Side-chain replacements in a nanobody against a DUF3127 protein

The target is a DUF3127 domain-containing protein from Elizabethkingia.

Target sequence: MELRGILLNKSEVKTFESGFSIQEFYLDCKRFNPNTGEPIENVLKFQTSRSVVLDTLSGLSKGQNVIVSFNPQGRVYDKKDGTGKGHAQNLDAWKIEIIQNNNTSGDHVGIDEDPDLPF

Starting nanobody, numbered sequentially along the chain: QVKLEESGGGLVQAGGSLRLSCAASERLDDNYLMAWFRQAPGAEREFVAVIKLEDGSTYYADSVKGRFTISRDNAKVTVYLQMNNLKREDTAVYFCAVLIFPTGFEDDEGYHYWGQGTQVTVSS

The two are predicted to dock like this:
Amino acid sequence: MELRGILLNKSEVKTFESGFSIQEFYLDCKRFNPNTGEPIENVLKFQTSRSVVLDTLSGLSKGQNVIVSFNPQGRVYDKKDGTGKGHAQNLDAWKIEIIQNNNTSGDHVGIDEDPDLPF
Amino acid sequence: QVKLEESGGGLVQAGGSLRLSCAASERLDDNYLMAWFRQAPGAEREFVAVIKLEDGSTYYADSVKGRFTISRDNAKVTVYLQMNNLKREDTAVYFCAVLIFPTGFEDDEGYHYWGQGTQVTVSS
């Protein structure tokens, strides 16, 4: 799956003893209502352990426009309190492309105000 | 329903050692992570260590690096925390937990299964 978004923030890279590394990041994937033109909030959290994506993220700055390629992952699990099933989900990024505005004077679509994020 | 049961807590003198165990009621998926958290009186619960069940790879909080060792058995139903050179600041209730996806592994709010905790008290 692919989504276009603006980088809001990225976590520190966490590296296990084996060299397995994980990083999280938030994208503003804001969309617009086709009937009213009003913005539809869509802030998504992604994670990655792919070295190529980690390398791309290391060079990315807040406000840059990207295309993320990812796999949604989900599992149903038994809740500890015995009240039924829970659900766990993440967005596993495997590619990031920086969008270059070749038909414009280097303008980009940015966010003037940031949402309040956990990191 | 997965149940986690911690054991091995107790009273130990500073500089001493303890080994904690966490037994799962059933074999867990190889893709899961198992972790230890701790909570001192009046403090927030904090990350201690995590192990990937698939390959045994580990990650440690800076405060315990070099002193604590997390490990697992080959059946992947028990996780251990070997705690060496214990300090007074290691006094806490220690919790075992399971995480289905590796994202946010230092954040206790992301964990799906929790044990009841075992008390560790380090005296001078």

All structures here are predictions, and the binding outcomes are computed from their interfaces rather than measured.

The first trial is S57W, in CDR2, and the variant shows much poorer predicted binding than the starting design. The serine lies against target F16 and hydrogen-bonds to both the backbone and side chain of target S18. With tryptophan, the nanobody has no reliable placement on the target. A bulky indole probably cannot reproduce those close polar contacts, and the starting design remains the current lead.

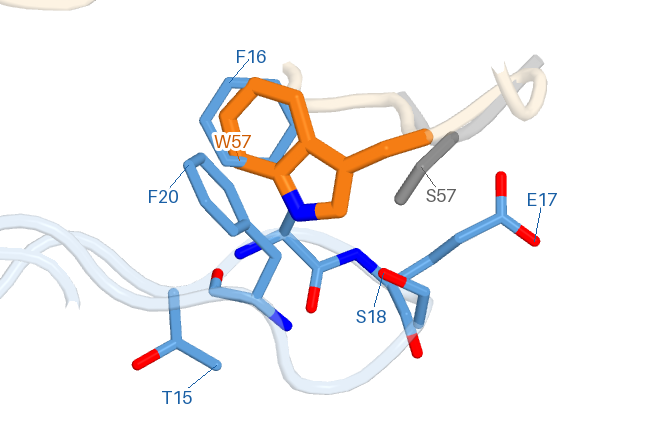
S57W laid onto the earlier design's pose, with the old side chain gray, the new one orange, and target T15, F16, E17, S18 and F20 blue. Throughout, dashed lines are the polar contacts of just the one model drawn; only those that persist from model to model count as bonds in the text.

Trial 2 pairs V50N with G104V and gives a weaker predicted binder than the current lead. Binder V50 rests on target F16, while G104 in CDR3 only grazes target E24. The variant's pose is too uncertain to read. A polar amide may suit the phenyl ring poorly, or valine may crowd the glycine site, but the two effects cannot be separated.

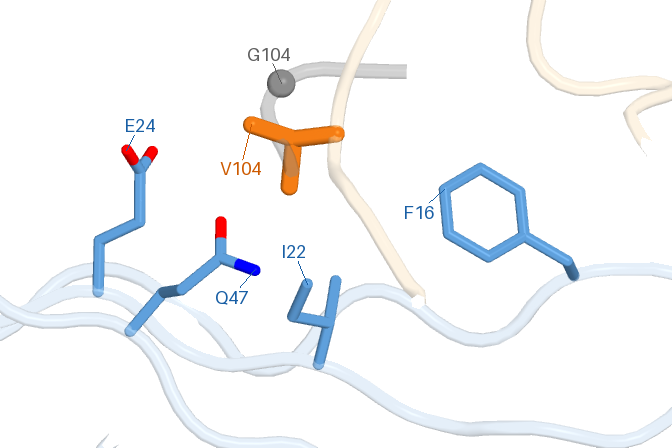
G104V with target F16, I22, E24 and Q47.

With Y32Q and S57V together in trial 3, the nanobody is predicted to bind far less strongly than the current lead. Y32 in CDR1 lies against target R75 and hydrogen-bonds to it. Glutamine gives up that ring, and valine lacks the hydroxyl that binder S57 offers target S18. No dependable complex emerges, and either loss could be responsible.

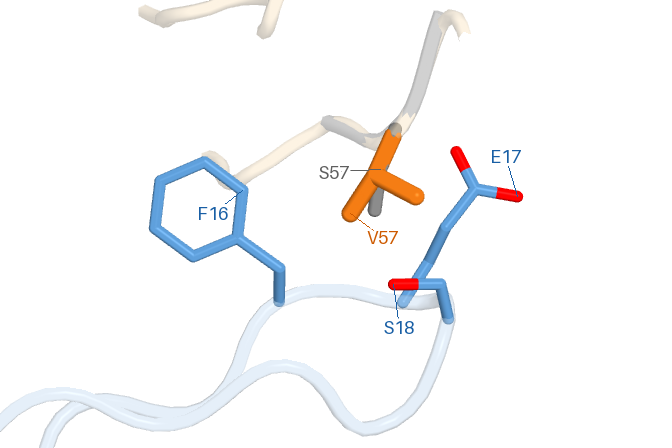
S57V laid onto the earlier design's pose, beside target F16, E17 and S18.

The F101L mutant of trial 4 is expected to bind much less tightly than the current lead. F101 in CDR3 covers a broad patch of the target's strands, made of Q73, G74, R75, A88, Q89 and N90. The leucine variant cannot be placed with confidence, which suggests that this patch needs the wide, flat face of a ring as well as hydrophobicity.

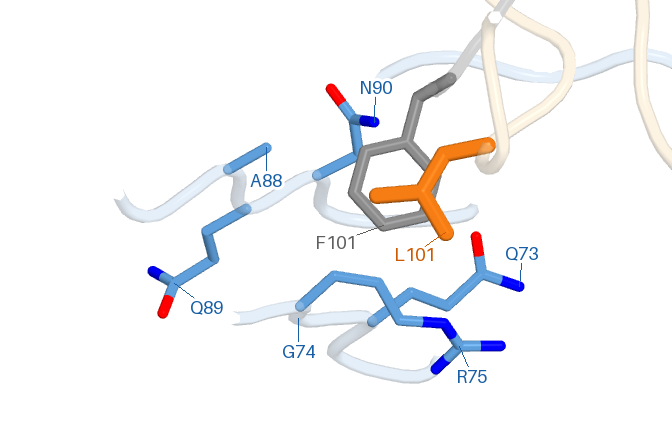
F101L with target Q73, G74, R75, A88, Q89 and N90.

In trial 5, the S57D variant shows much better predicted binding. Aspartate keeps the serine's contact with target F16 and its hydrogen bonds to target S18, and adds packing against S18 and a hydrogen bond to the backbone of target E17. A carboxylate is well suited to accepting bonds from successive backbone amides in a loop, which probably explains the gain despite the acidic neighbour. Binder T103 stops packing against target E24, but the variant still becomes the current lead.

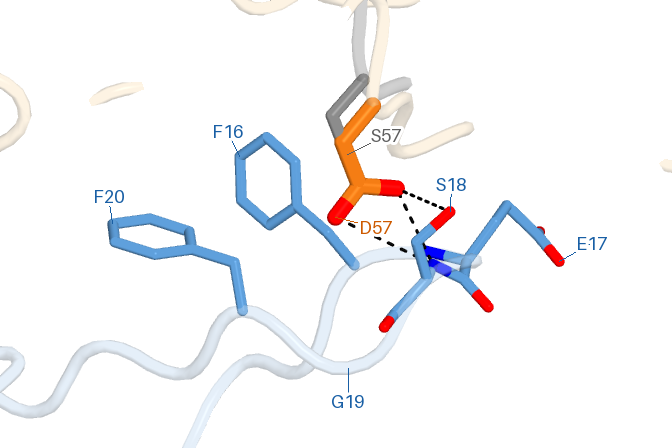
S57D with target F16, E17, S18, G19 and F20.

Trial 6, F105R, yields a far weaker predicted binder than the current lead. Binder F105 sits against target K14, F16 and I22, and the arginine variant has no trustworthy pose. The likely difficulty is that it brings a positive charge onto a largely nonpolar patch, right beside a lysine.

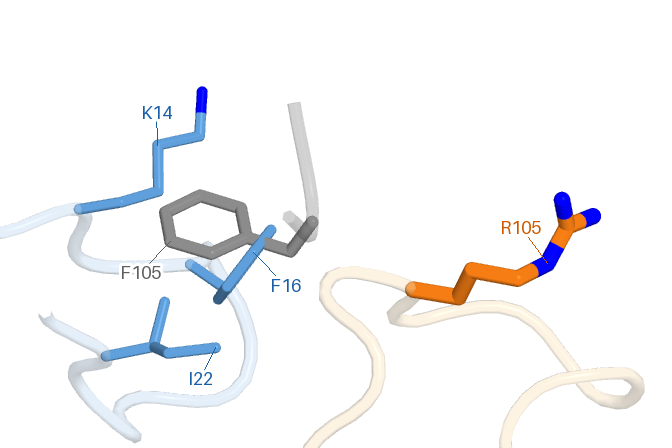
F105R with target K14, F16 and I22.

When G104E and E106A are combined in trial 7, the nanobody is computed to bind far less strongly than the current lead. Binder E106 lies along target K14 and forms a salt bridge with it, which alanine cannot do. Glutamate in place of binder G104 would also put an acid near target E24. Lost attraction and new repulsion are both plausible, and there is no reliable structure to distinguish them.

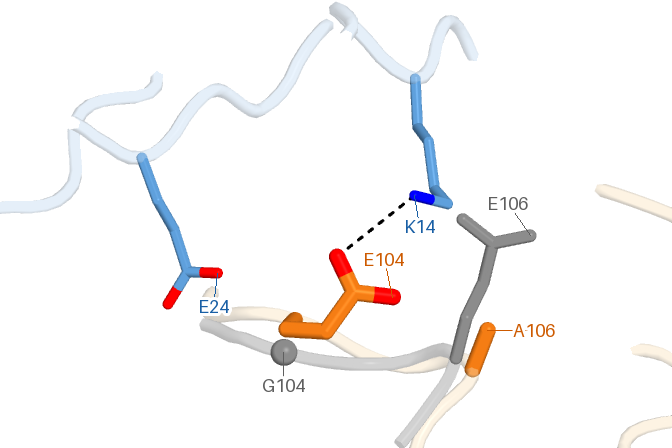
G104E and E106A with target K14 and E24.

The I100F mutant in trial 8 is expected to hold the target more tightly than the current lead. The isoleucine contacts target R75 and Y77, and phenylalanine keeps both while also reaching target A88, so the ring seems to cover this surface more fully. Elsewhere, binder D57 gains a hydrogen bond to the backbone of target F20, binder Y60 meets target E17, and binder P102 meets target F20. I100F is carried forward with S57D.

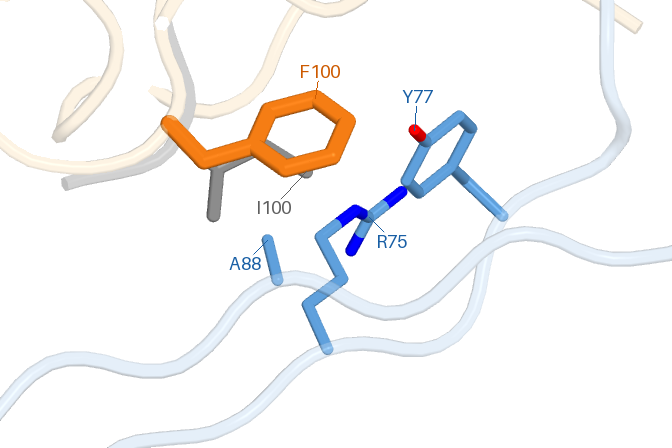
I100F with target R75, Y77 and A88.

The F105L variant of trial 9 shows better predicted binding. Leucine touches the same target residues as the phenylalanine, K14, F16 and I22, and binder E106 gains packing against K14. The contacts that binder D57, Y60 and P102 picked up in the previous trial disappear. These changes do not clearly explain the improvement, though a smaller aliphatic side chain may settle more comfortably here. F105L joins the current lead.

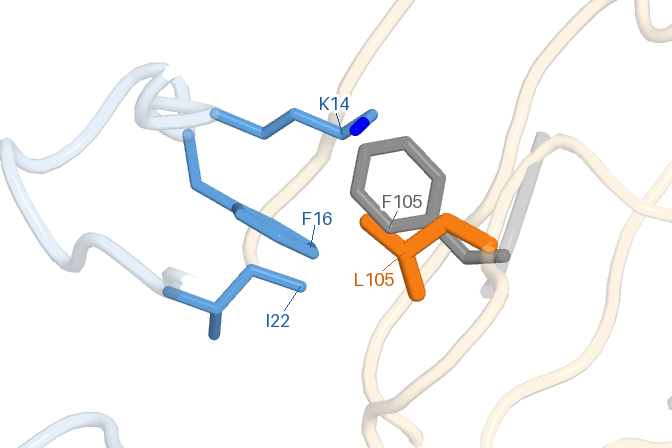
F105L with target K14, F16 and I22.

Trial 10 combines Y32W and Y59S, giving a much weaker predicted binder than the current lead. Tryptophan still lies against target R75 but lacks the tyrosine's hydrogen bond to it. Binder Y59 spans target K14, T15 and F16, whereas serine packs only against F16 and hydrogen-bonds to the T15 backbone. Among other shifts, binder Y60 gains a backbone hydrogen bond to target K14, and binder H112 loses its bond to target Y77. The new polar contacts apparently fail to offset the losses, but neither replacement can be blamed alone.

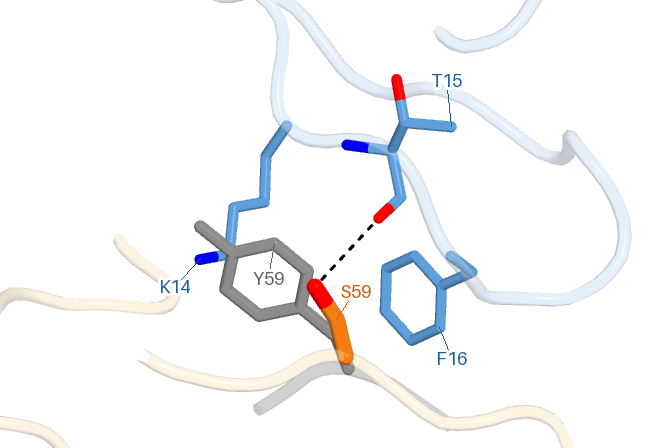
Y59S with target K14, T15 and F16.

With the reversion D57S in trial 11, the nanobody is predicted to bind less strongly than the current lead. Serine retains the contact with target F16 and the hydrogen bonds to target S18, but gives up the packing against S18 and the bond to the target E17 backbone. Binder T58 gains a hydrogen bond to E17, evidently without making up the difference. Aspartate is thus favored in this background too, and it stays.

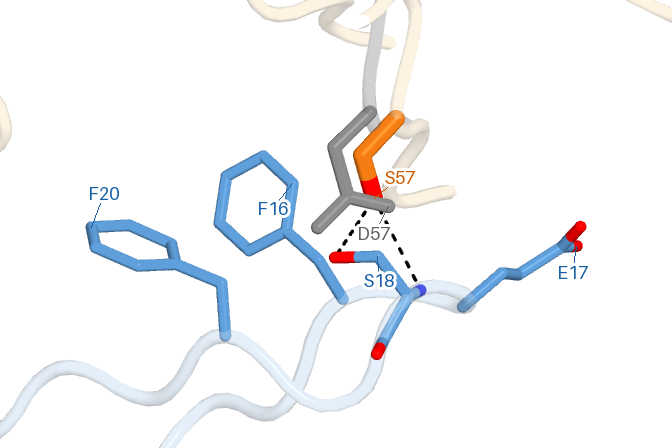
D57S with target F16, E17, S18 and F20.

Trial 12 repeats F101L, now on the current lead, and the mutant is expected to bind less tightly. This time the complex can be read: leucine keeps target Q73, A88, Q89 and N90, loses G74 and picks up R75. Around target R75, binder D29 gains a salt bridge while binder Y32 loses its hydrogen bond. The penalty is milder than in trial 4, perhaps because the rest of the interface now tolerates an imperfect fit better.

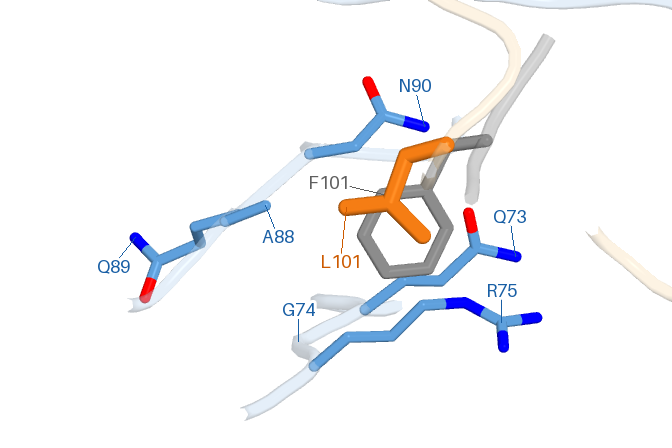
F101L among target Q73, G74, R75, A88, Q89 and N90.

In trial 13, the F100V variant shows much poorer predicted binding. Where phenylalanine spans target R75, Y77 and A88, valine reaches only R75. Binder H112 also loses its hydrogen bond to target Y77, although binder W114 gains a contact with target K80. Valine, isoleucine and phenylalanine cover progressively more of this patch, which suggests that reach is what matters at this position.

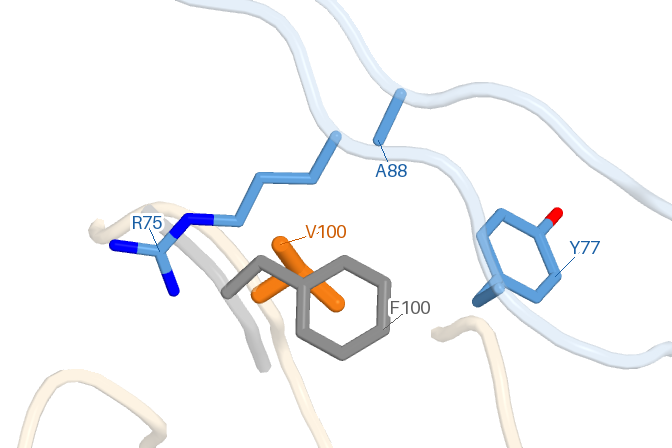
F100V with target R75, Y77 and A88.

Trial 14 brings L33R and L105Y together and produces a far weaker predicted binder than the current lead. Both binder leucines touch target F16, and L105 also meets target K14 and I22. The variant finds no well-defined position on the target. A charge beside F16 could be costly, as could a larger ring bearing a hydroxyl, and this pairing does not say which matters more.

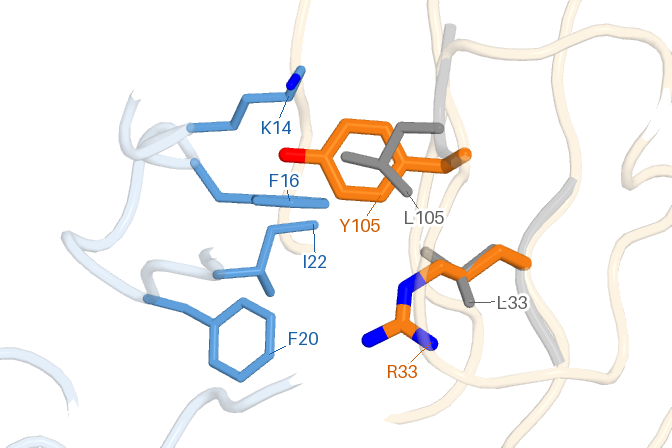
L105Y and L33R laid onto the earlier design's pose, with target K14, F16, F20 and I22.

Carrying D57L and G104R in trial 15, the nanobody is computed to bind far less strongly than the current lead. Leucine cannot supply the aspartate's hydrogen bonds to target E17 and S18. Binder G104 now makes a backbone hydrogen bond to target E24, and a long side chain might disturb that approach even though its charge is complementary. Without a credible pose, either explanation remains possible.

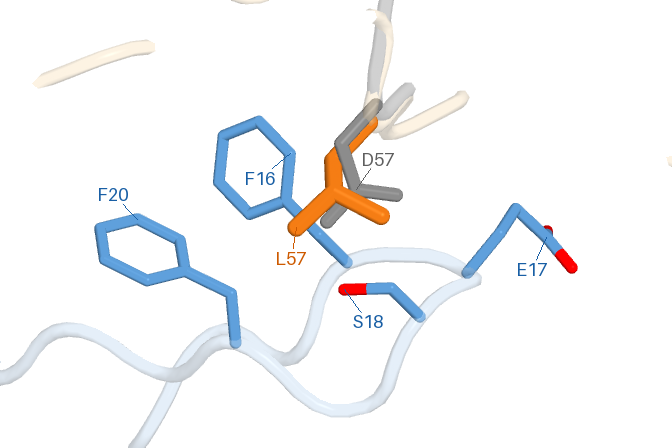
D57L laid onto the earlier design's pose, with target F16, E17, S18 and F20.

The F101N mutant of trial 16 is expected to hold the target much less tightly than the current lead. The ring's packing across target Q73, G74, A88, Q89 and N90 is gone, and asparagine merely brushes target Q47 and N90. Binder P102 settles against target F20 and I22, and binder T103 switches its hydrogen bond from target E24 to Q47. Although the patch contains several amides, it appears to favor a ring lying across them over a small polar partner.

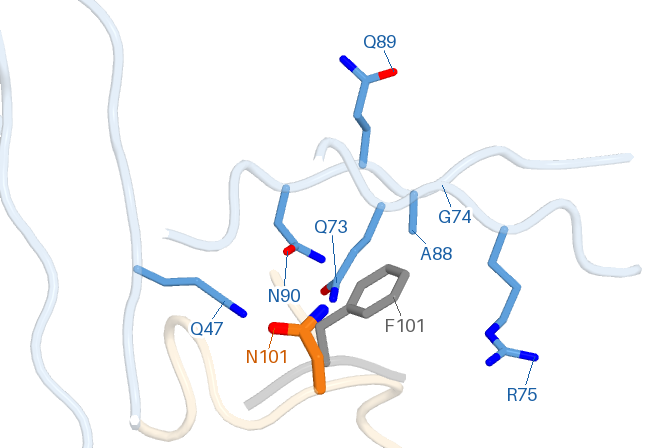
F101N with target Q47, Q73, G74, R75, A88, Q89 and N90.

In trial 17, the variant with Y32D and H112V shows better predicted binding. Aspartate exchanges the tyrosine's packing and hydrogen bond with target R75 for a salt bridge. Valine stays against target Y77 but loses the histidine's hydrogen bond to it and its contact with target A88. Binder F101 also gains contact with target R75. The charge pair is an appealing explanation, but neither replacement is tested alone, so the gain belongs to the two together. Both are kept.

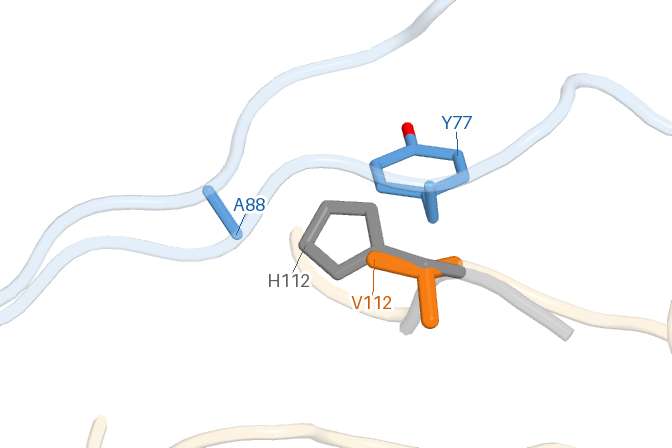
H112V with target Y77 and A88.

The best design overall therefore carries Y32D, S57D, I100F, F105L and H112V. Its interface is modelled with confidence, and it is predicted to bind far better than the starting nanobody.

Final sequence: QVKLEESGGGLVQAGGSLRLSCAASERLDDNDLMAWFRQAPGAEREFVAVIKLEDGDTYYADSVKGRFTISRDNAKVTVYLQMNNLKREDTAVYFCAVLFFPTGLEDDEGYVYWGQGTQVTVSS

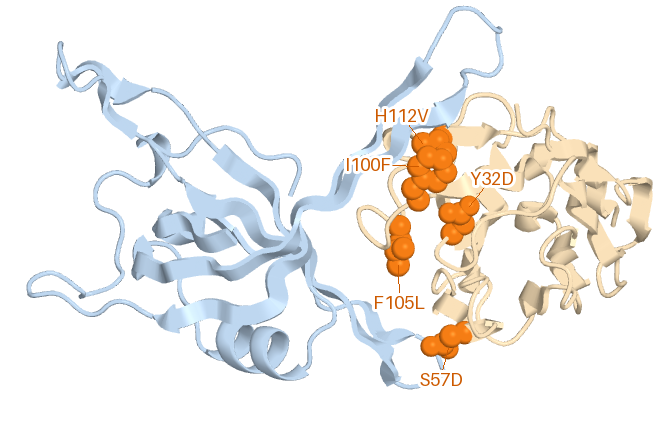
The whole final complex, with the target pale blue, the binder pale orange, and side chains that differ from the start as orange spheres.

The predictions favor a binder that lays CDR3 rings across the target's strands. Phenylalanine at binder position 100 covers target R75, Y77 and A88, and another at 101 covers target Q73 to R75 and A88 to N90. Smaller side chains fare worse at both. Around target F16 they favor nonpolar packing, supplied by binder L33, V50, Y59 and L105. Of these positions only 105 is tested alone, and there leucine does better than phenylalanine while arginine does far worse.

Among the polar contacts, the clearest preference is for aspartate at binder position 57, hydrogen-bonded to the target loop at E17 and S18. Aspartate at binder 32, facing target R75, is favored in combination with valine at 112 against target Y77. The predictions argue against bulky or hydrophobic residues at binder 57, against shrinking either CDR3 phenylalanine, and against adding positive charge at 105. More tentatively, since the evidence comes from paired replacements, they also favor keeping binder Y59, leaving binder E106 beside target K14, and avoiding a side chain at binder G104, where the backbone meets target E24.